# Shaping a nanobody against SecC

The target is the zinc chelation protein SecC from Brevibacillus laterosporus. The site combines helices and loops, with both nonpolar and charged side chains.

Target sequence: MLHKYIDLDLTWDNENYITTAHNIVKNMQADYKPDTIAAAINLWHKYAHATHPVIRKAGIIEASIEYSIATIMDIPITQAALASKYNVSAGTISKRVQDMLDNDWFTEQTTS

Starting nanobody: EVQLVESGGGLVQAGGSLRLSCVASGIILSKQIMAWYRQPPGNERDWVATIIGTLTYYADSVKGRFTVSRDNAKNTLYLQMNSLEPEDTATYYCWDLLLKIWGQGTLVTVSS

Co-folded model of the target and the binder:
Amino acid sequence: MLHKYIDLDLTWDNENYITTAHNIVKNMQADYKPDTIAAAINLWHKYAHATHPVIRKAGIIEASIEYSIATIMDIPITQAALASKYNVSAGTISKRVQDMLDNDWFTEQTTS
Amino acid sequence: EVQLVESGGGLVQAGGSLRLSCVASGIILSKQIMAWYRQPPGNERDWVATIIGTLTYYADSVKGRFTVSRDNAKNTLYLQMNSLEPEDTATYYCWDLLLKIWGQGTLVTVSS
């Protein structure tokens, strides 16, 4: 069902963002409930739509989304554990997570 | 000065309903990652729900009974609590995840 959510229910600006969403499912499915993974995909979708990130290296977004959703849902996890899981530096994760959890990008459109 | 002020707590019979409010000042609440937590008497603080933009997340213990929402025009966060049980007795706090600011809390007592 998460395939269908990604491919049919959400609109993406870039095929690389779709690929990243499917990677999120693949990387989280062993350890997280489907509802948590759906929340991670939704967070990625909103972040990507608002900020149009350049994906330079696989794993950075995926690790950062996993950490961000775990923080939002009060699930214990460390950046060091995710650094090992995704083979990226903890510093890289930390910087991207800070950008993802900054409230400037996920504000709904309102009158200016 | 950022302030979060909870209200709407009180005594309610098991099976009843209650709506909590959290009025924010000094911030635009729709731009925040906001959460509800609760602290039962003599116990640790437990996560209840989180809202980011239009996305909502719930602890398993409250799914289907509690609904988090907000009114952007009133800068107010809500927690609708239905089908209350004595185990829901706690002081309820709203929380700004990024600013790490708690409200003062509102007591909910559910009698049998």

All structures and outcomes here come from a prediction model, so real binding may differ. Residues are numbered sequentially along each chain, without an antibody numbering scheme.

Each step makes replacements in the baseline, the best binder so far. They carry forward only when a new baseline is declared.

## The three CDR loops

Q: What do I52L and Y57F do in CDR2?

A: Predicted affinity stays about level, but the binder docks differently. Its residue 52 leaves target Phe106 for Tyr5, Ala38 and Asn42. Binder Tyr57 lies against target Ala39, Ile69, Ile72 and Met73, whereas Phe57 meets target Pro34, Asp35 and Ala38. Even conservative replacements can relocate a modelled interface.

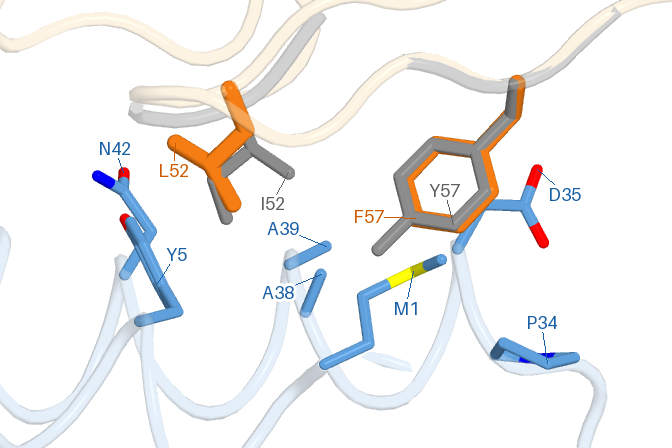
I52L and Y57F near target Tyr5, Pro34 and Ala38, with the old binder laid onto the new pose (old side chains gray, new orange, target blue). The close-ups each come from a single predicted structure, whose polar contacts are dashed; the discussion ignores those that don't recur across predictions.

Q: How does CDR1 respond to K31N and I33D?

A: Predicted affinity falls sharply, and no reliable pose emerges. In the baseline, binder Lys31 grazes target Phe106 and Thr107, while Ile33 rests on target Leu101 and Phe106. Burying a carboxylate against that nonpolar pair is probably costly, though the two replacements are not separated.

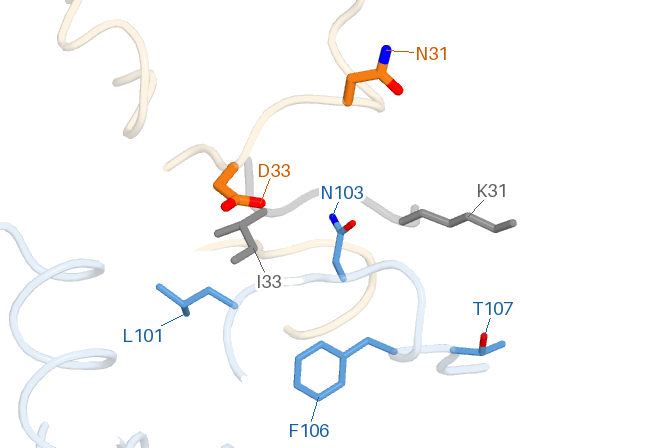
K31N and I33D with target Leu101, Phe106 and Thr107.

Q: What follows from L97K and L98I in CDR3?

A: The variant is a comparable predicted binder. The original leucines sit against target Thr71 and against Leu101 and Asp102, respectively. Binder Lys97 only brushes Thr71, and Ile98 only brushes target Asn103, suggesting some latitude in this loop.

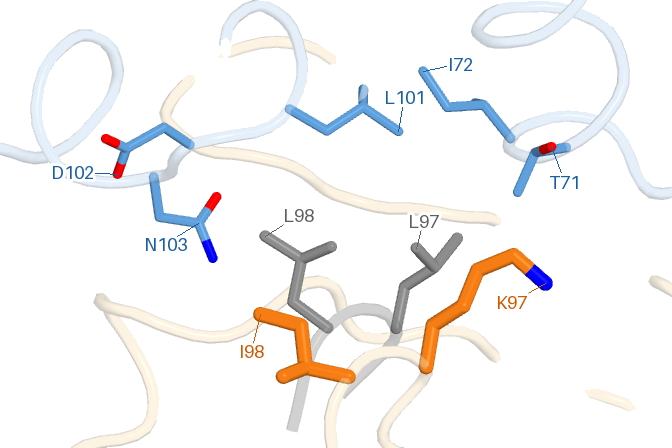
L97K and L98I beside target Thr71, Leu101, Asp102 and Asn103.

## CDR2 and neighbouring CDR1

Q: What is the effect of T54D in CDR2?

A: Predicted affinity increases greatly, and this design becomes the baseline. Binder Thr54 has no consistent partner, but Asp54 forms a salt bridge with target Lys46. Pairing these opposite charges is the likely source of the gain.

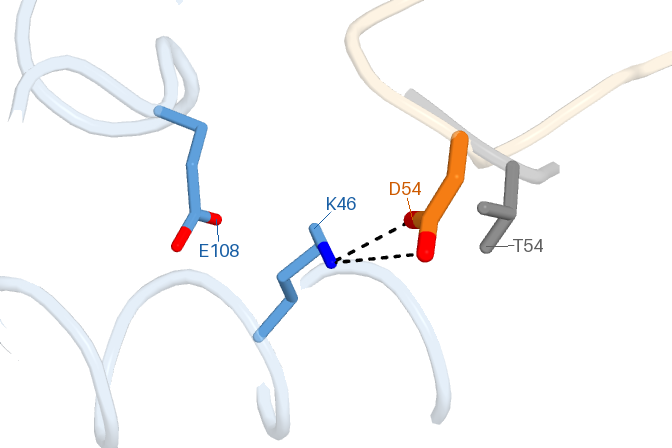
T54D with target Lys46 and Glu108.

Q: How do L55Y and Y57F fare together?

A: They make a much poorer predicted binder, which cannot be placed with confidence. In the baseline, binder Leu55 fits against target Asn42, Leu43 and Lys46. A tyrosine may be too bulky there, and Phe57 lacks the original hydroxyl, so either could contribute.

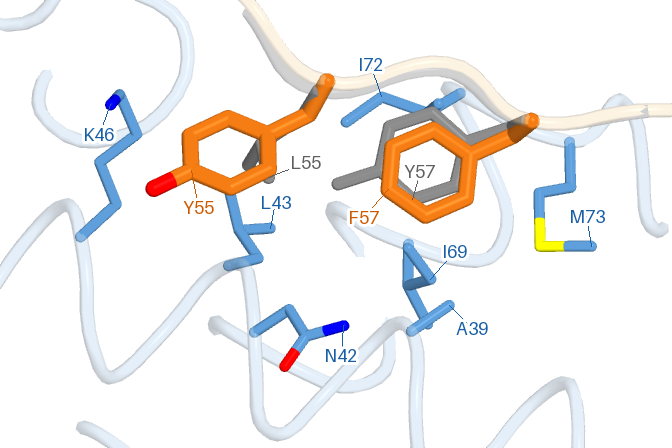
L55Y and Y57F laid onto the earlier pose, near target Ala39, Leu43, Lys46 and Met73.

Q: What happens with D54S?

A: Predicted affinity decreases. The salt bridge to target Lys46 disappears, binder Ser54 finds no lasting contact, and the pose shifts. A small polar group apparently cannot stand in for the negative charge.

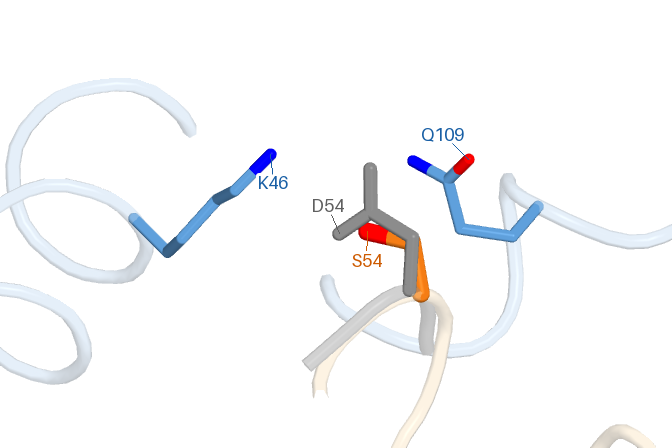
D54S with target Lys46 and Gln109.

Q: What comes of Q32I in CDR1 with Y57N?

A: Predicted affinity falls steeply, leaving the pose uncertain. Binder Gln32 only skims target Phe106, whereas Tyr57 covers the nonpolar patch around target Ile69. Trading that ring for a short polar amide seems the likelier cause, although neither replacement is tested alone.

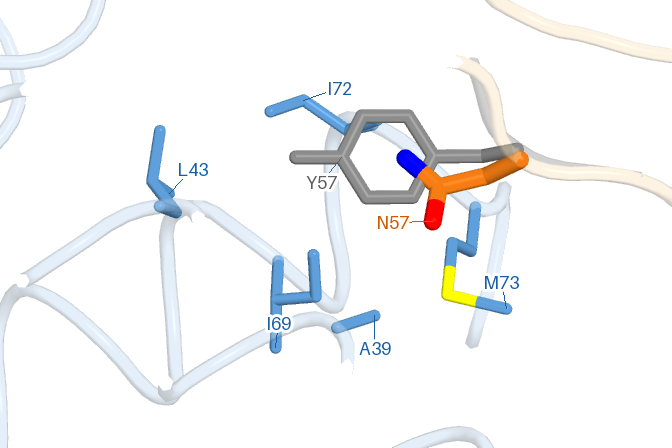
Y57N laid onto the earlier pose, among target Ala39, Ile69, Ile72 and Met73.

Q: How does D54W compare with the baseline?

A: It is a poorer predicted binder. Its Trp54 leans on target Lys46 and Glu108 but cannot form the salt bridge, and its Lys31 loses contact with target Thr107. Added bulk does not seem to repay the lost charge pair.

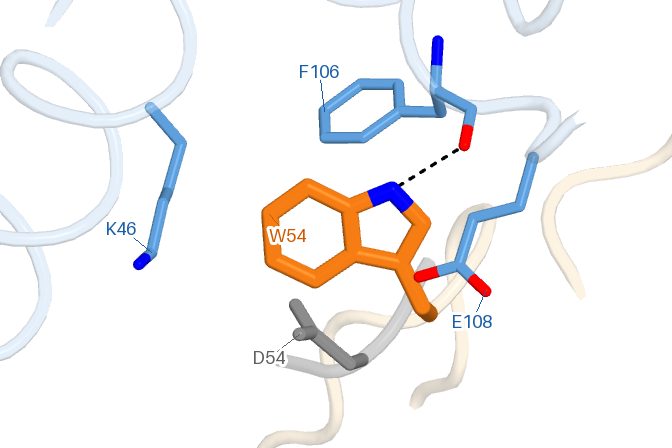
D54W beside target Lys46, Phe106 and Glu108.

Q: Where do I52V and Y57V lead?

A: Predicted affinity decreases greatly. The pose shifts, and neither valine holds a stable contact, giving up the packing on target Phe106 and the Ile69 patch. Binder Leu55 also leaves target Lys46, while Leu97 gains target Ile72. Two shortened side chains may leave CDR2 unable to fill the site.

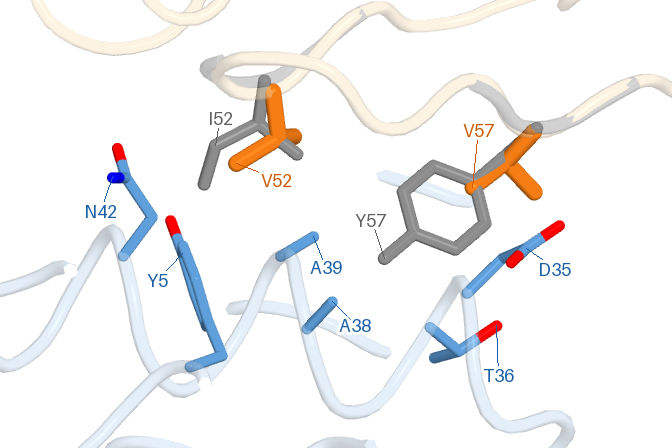
I52V and Y57V near target Tyr5, Asp35 and Ala39, with the old binder laid onto the new pose.

Q: What about D54E with Y57M?

A: The result is a far poorer predicted binder with no dependable pose. Glutamate keeps the charge that pairs with target Lys46 but is longer, and methionine offers the target's Ile69 patch a flexible chain in place of a ring. Shape may therefore matter alongside chemical class, at either position or both.

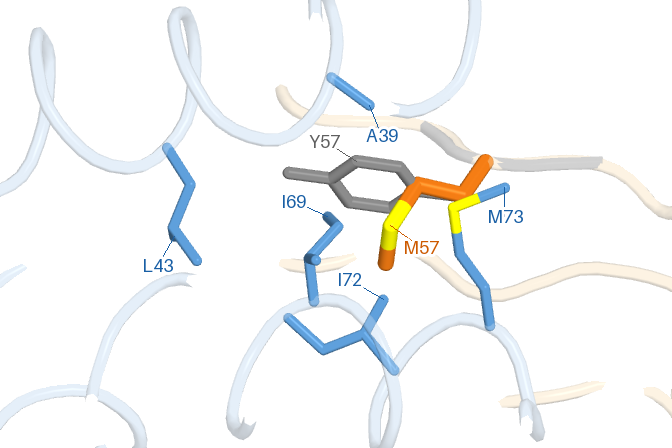
Y57M laid onto the earlier pose, facing target Ala39, Ile69, Ile72 and Met73.

## Around target Phe106 and Ile72

Q: What does I33F do in CDR1?

A: Predicted affinity falls a long way, and the model settles on no trustworthy pose. Binder Ile33 nestles against target Leu101 and Phe106. Phenylalanine is also nonpolar, so its larger, flat shape is the probable difficulty.

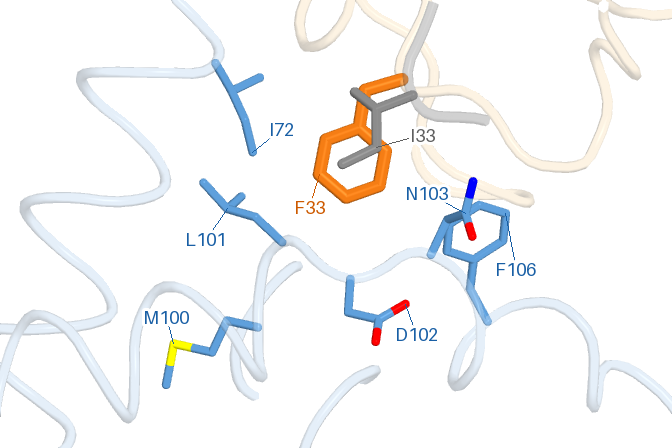
I33F with target Ile72, Leu101 and Phe106.

Q: How do Q32R and I52V affect the design?

A: Predicted affinity rises, and both join T54D in a new baseline. Binder Arg32, like the glutamine, only grazes target Phe106. Val52 keeps the isoleucine's contact with Phe106 and adds target Ile72. The smaller branched side chain may fit more snugly, but this step cannot divide the credit.

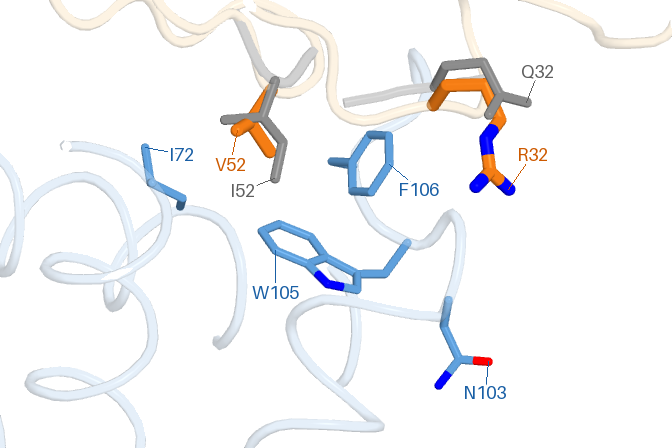
Q32R and I52V near target Ile72, Trp105 and Phe106.

Q: What results from R32Q with Y57F?

A: This is a poorer predicted binder, docked in another way. Binder residue 32 loses its light touch on target Phe106, and Phe57 leaves the target's Ile69 patch for Pro34, Asp35 and Ala38. The same move in the first step hints that the tyrosine hydroxyl helps set the pose, though the contacts do not show how.

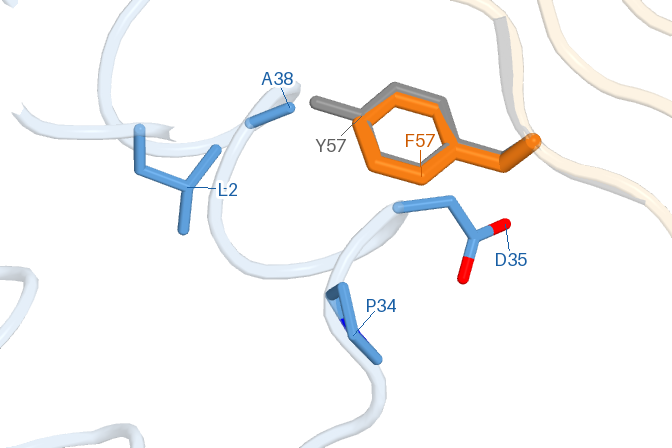
Y57F near target Pro34, Asp35 and Ala38, with the old binder laid onto the new pose.

Q: How does CDR2 respond to D54R and Y57P?

A: Predicted affinity decreases sharply, and the pose shifts. Binder Arg54 loses the salt bridge and merely brushes target Thr110, while Pro57 retains only target Met73. Binder Lys31 and Leu55 part from target Asp104 and Lys46, respectively. Repulsion from Lys46 and proline's constrained backbone are both plausible causes.

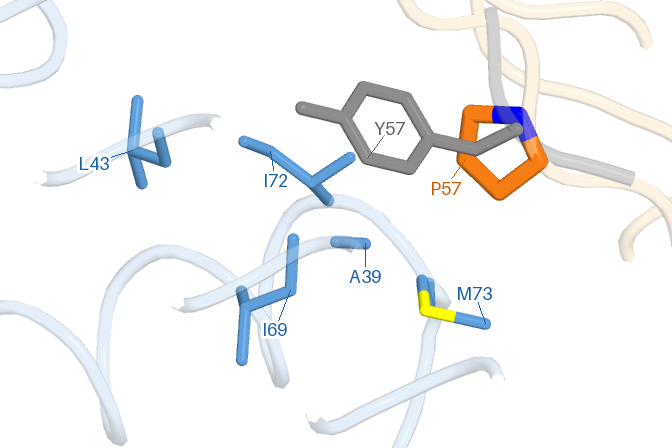
Y57P with target Ala39, Ile69, Ile72 and Met73.

Q: What happens when I33F accompanies G53I in CDR2?

A: Predicted affinity falls heavily. Binder Phe33 keeps target Leu101 but exchanges Phe106 for Asn103 and Trp105. Ile53 presses on target Trp105 and Phe106, where glycine scarcely reaches Phe106. Binder Lys31 gains a backbone hydrogen bond to target Asn103 but loses Asp104, and Leu97 gains target Ile72. Meanwhile, binder Val52 and Leu55 lose target Phe106 and Leu43, respectively, so the extra bulk seems to displace useful packing.

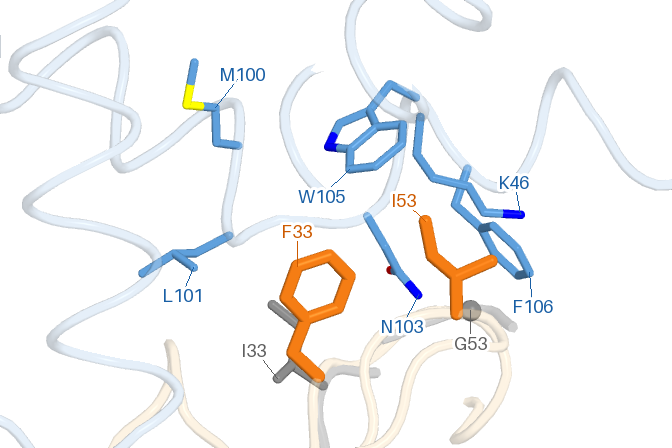
I33F and G53I among target Leu101, Asn103, Trp105 and Phe106.

Q: What do V52I and L97A bring?

A: They give a much poorer predicted binder whose placement is unresolved. In the baseline, binder Val52 contacts target Ile72 and Phe106, and Leu97 contacts target Thr71. Earlier designs dock with Ile52, which casts suspicion on the short alanine without isolating it.

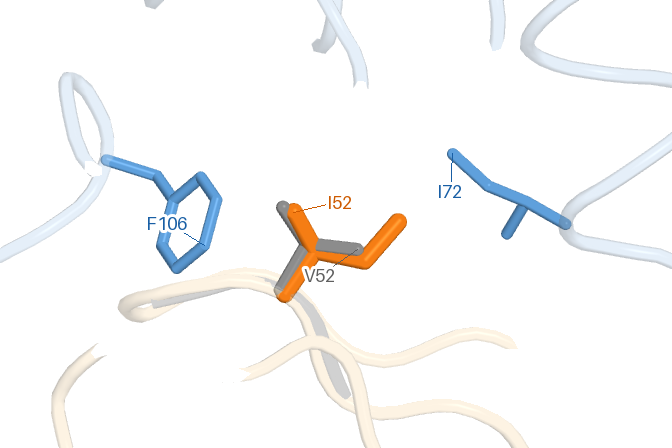
V52I laid onto the earlier pose, beside target Ile72 and Phe106.

Q: How do I33K and G53S fare?

A: Predicted affinity decreases steeply. Binder Lys33 still lies on target Leu101 and Phe106 and adds a hydrogen bond to the Asn103 backbone, while Ser53 meets Phe106 more fully than glycine. Binder Trp47 gains a hydrogen bond to the target Ile72 backbone, Leu97 moves from target Thr71 to Ile72, and Leu98 loses target Leu101. These contacts do not readily explain so large a loss, though partly burying a charge may contribute.

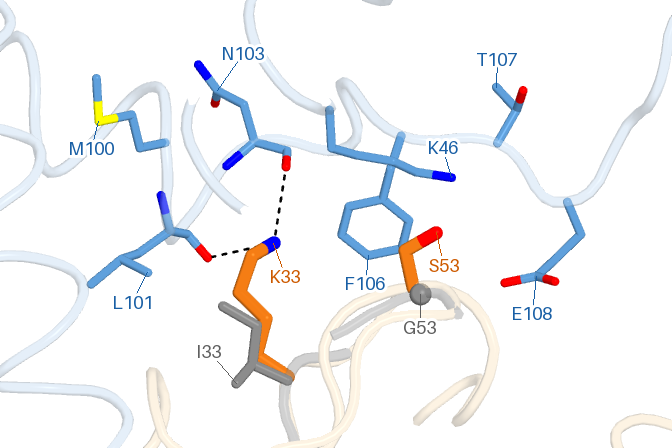
I33K and G53S near target Leu101, Asn103 and Phe106.

## The whole interface

The best design carries Q32R, I52V and T54D. It is a far better predicted binder than the start, with a confidently modelled interface.

Final sequence: EVQLVESGGGLVQAGGSLRLSCVASGIILSKRIMAWYRQPPGNERDWVATIVGDLTYYADSVKGRFTVSRDNAKNTLYLQMNSLEPEDTATYYCWDLLLKIWGQGTLVTVSS

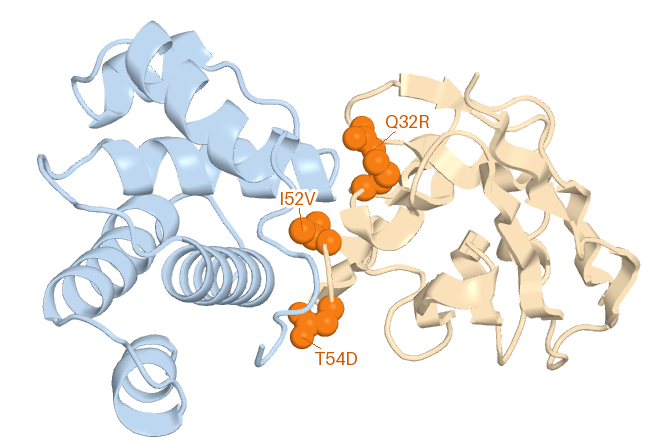
The final complex, with the target pale blue, the binder pale orange and the Q32R, I52V and T54D side chains as orange spheres.

The predictions favor aspartate at binder position 54, opposite target Lys46, where threonine, serine and tryptophan all do less well. They also favor branched nonpolar side chains on the binder: Ile33 against target Leu101 and Phe106, Val52 against target Ile72 and Phe106, and Leu55 against target Asn42, Leu43 and Lys46. The benefit of Val52 is seen only together with Arg32. Binder Tyr57 is best kept on the target's Ile69 patch, although it is never replaced alone.

The binder's framework, left unvaried, supplies further contacts: Tyr37 hydrogen-bonds to target Asp74, Trp47 rests on target Met73 and Asp74, and Asp60 and Lys63 form salt bridges with target Lys33 and Asp35. In the binder's loops, Thr50 hydrogen-bonds to the target Ile72 backbone, and Lys31, Leu97 and Leu98 add packing.

The predictions argue against a bulky ring or a charge at binder position 33, against removing the negative charge at 54, and against adding contacts at the expense of the packing already in place.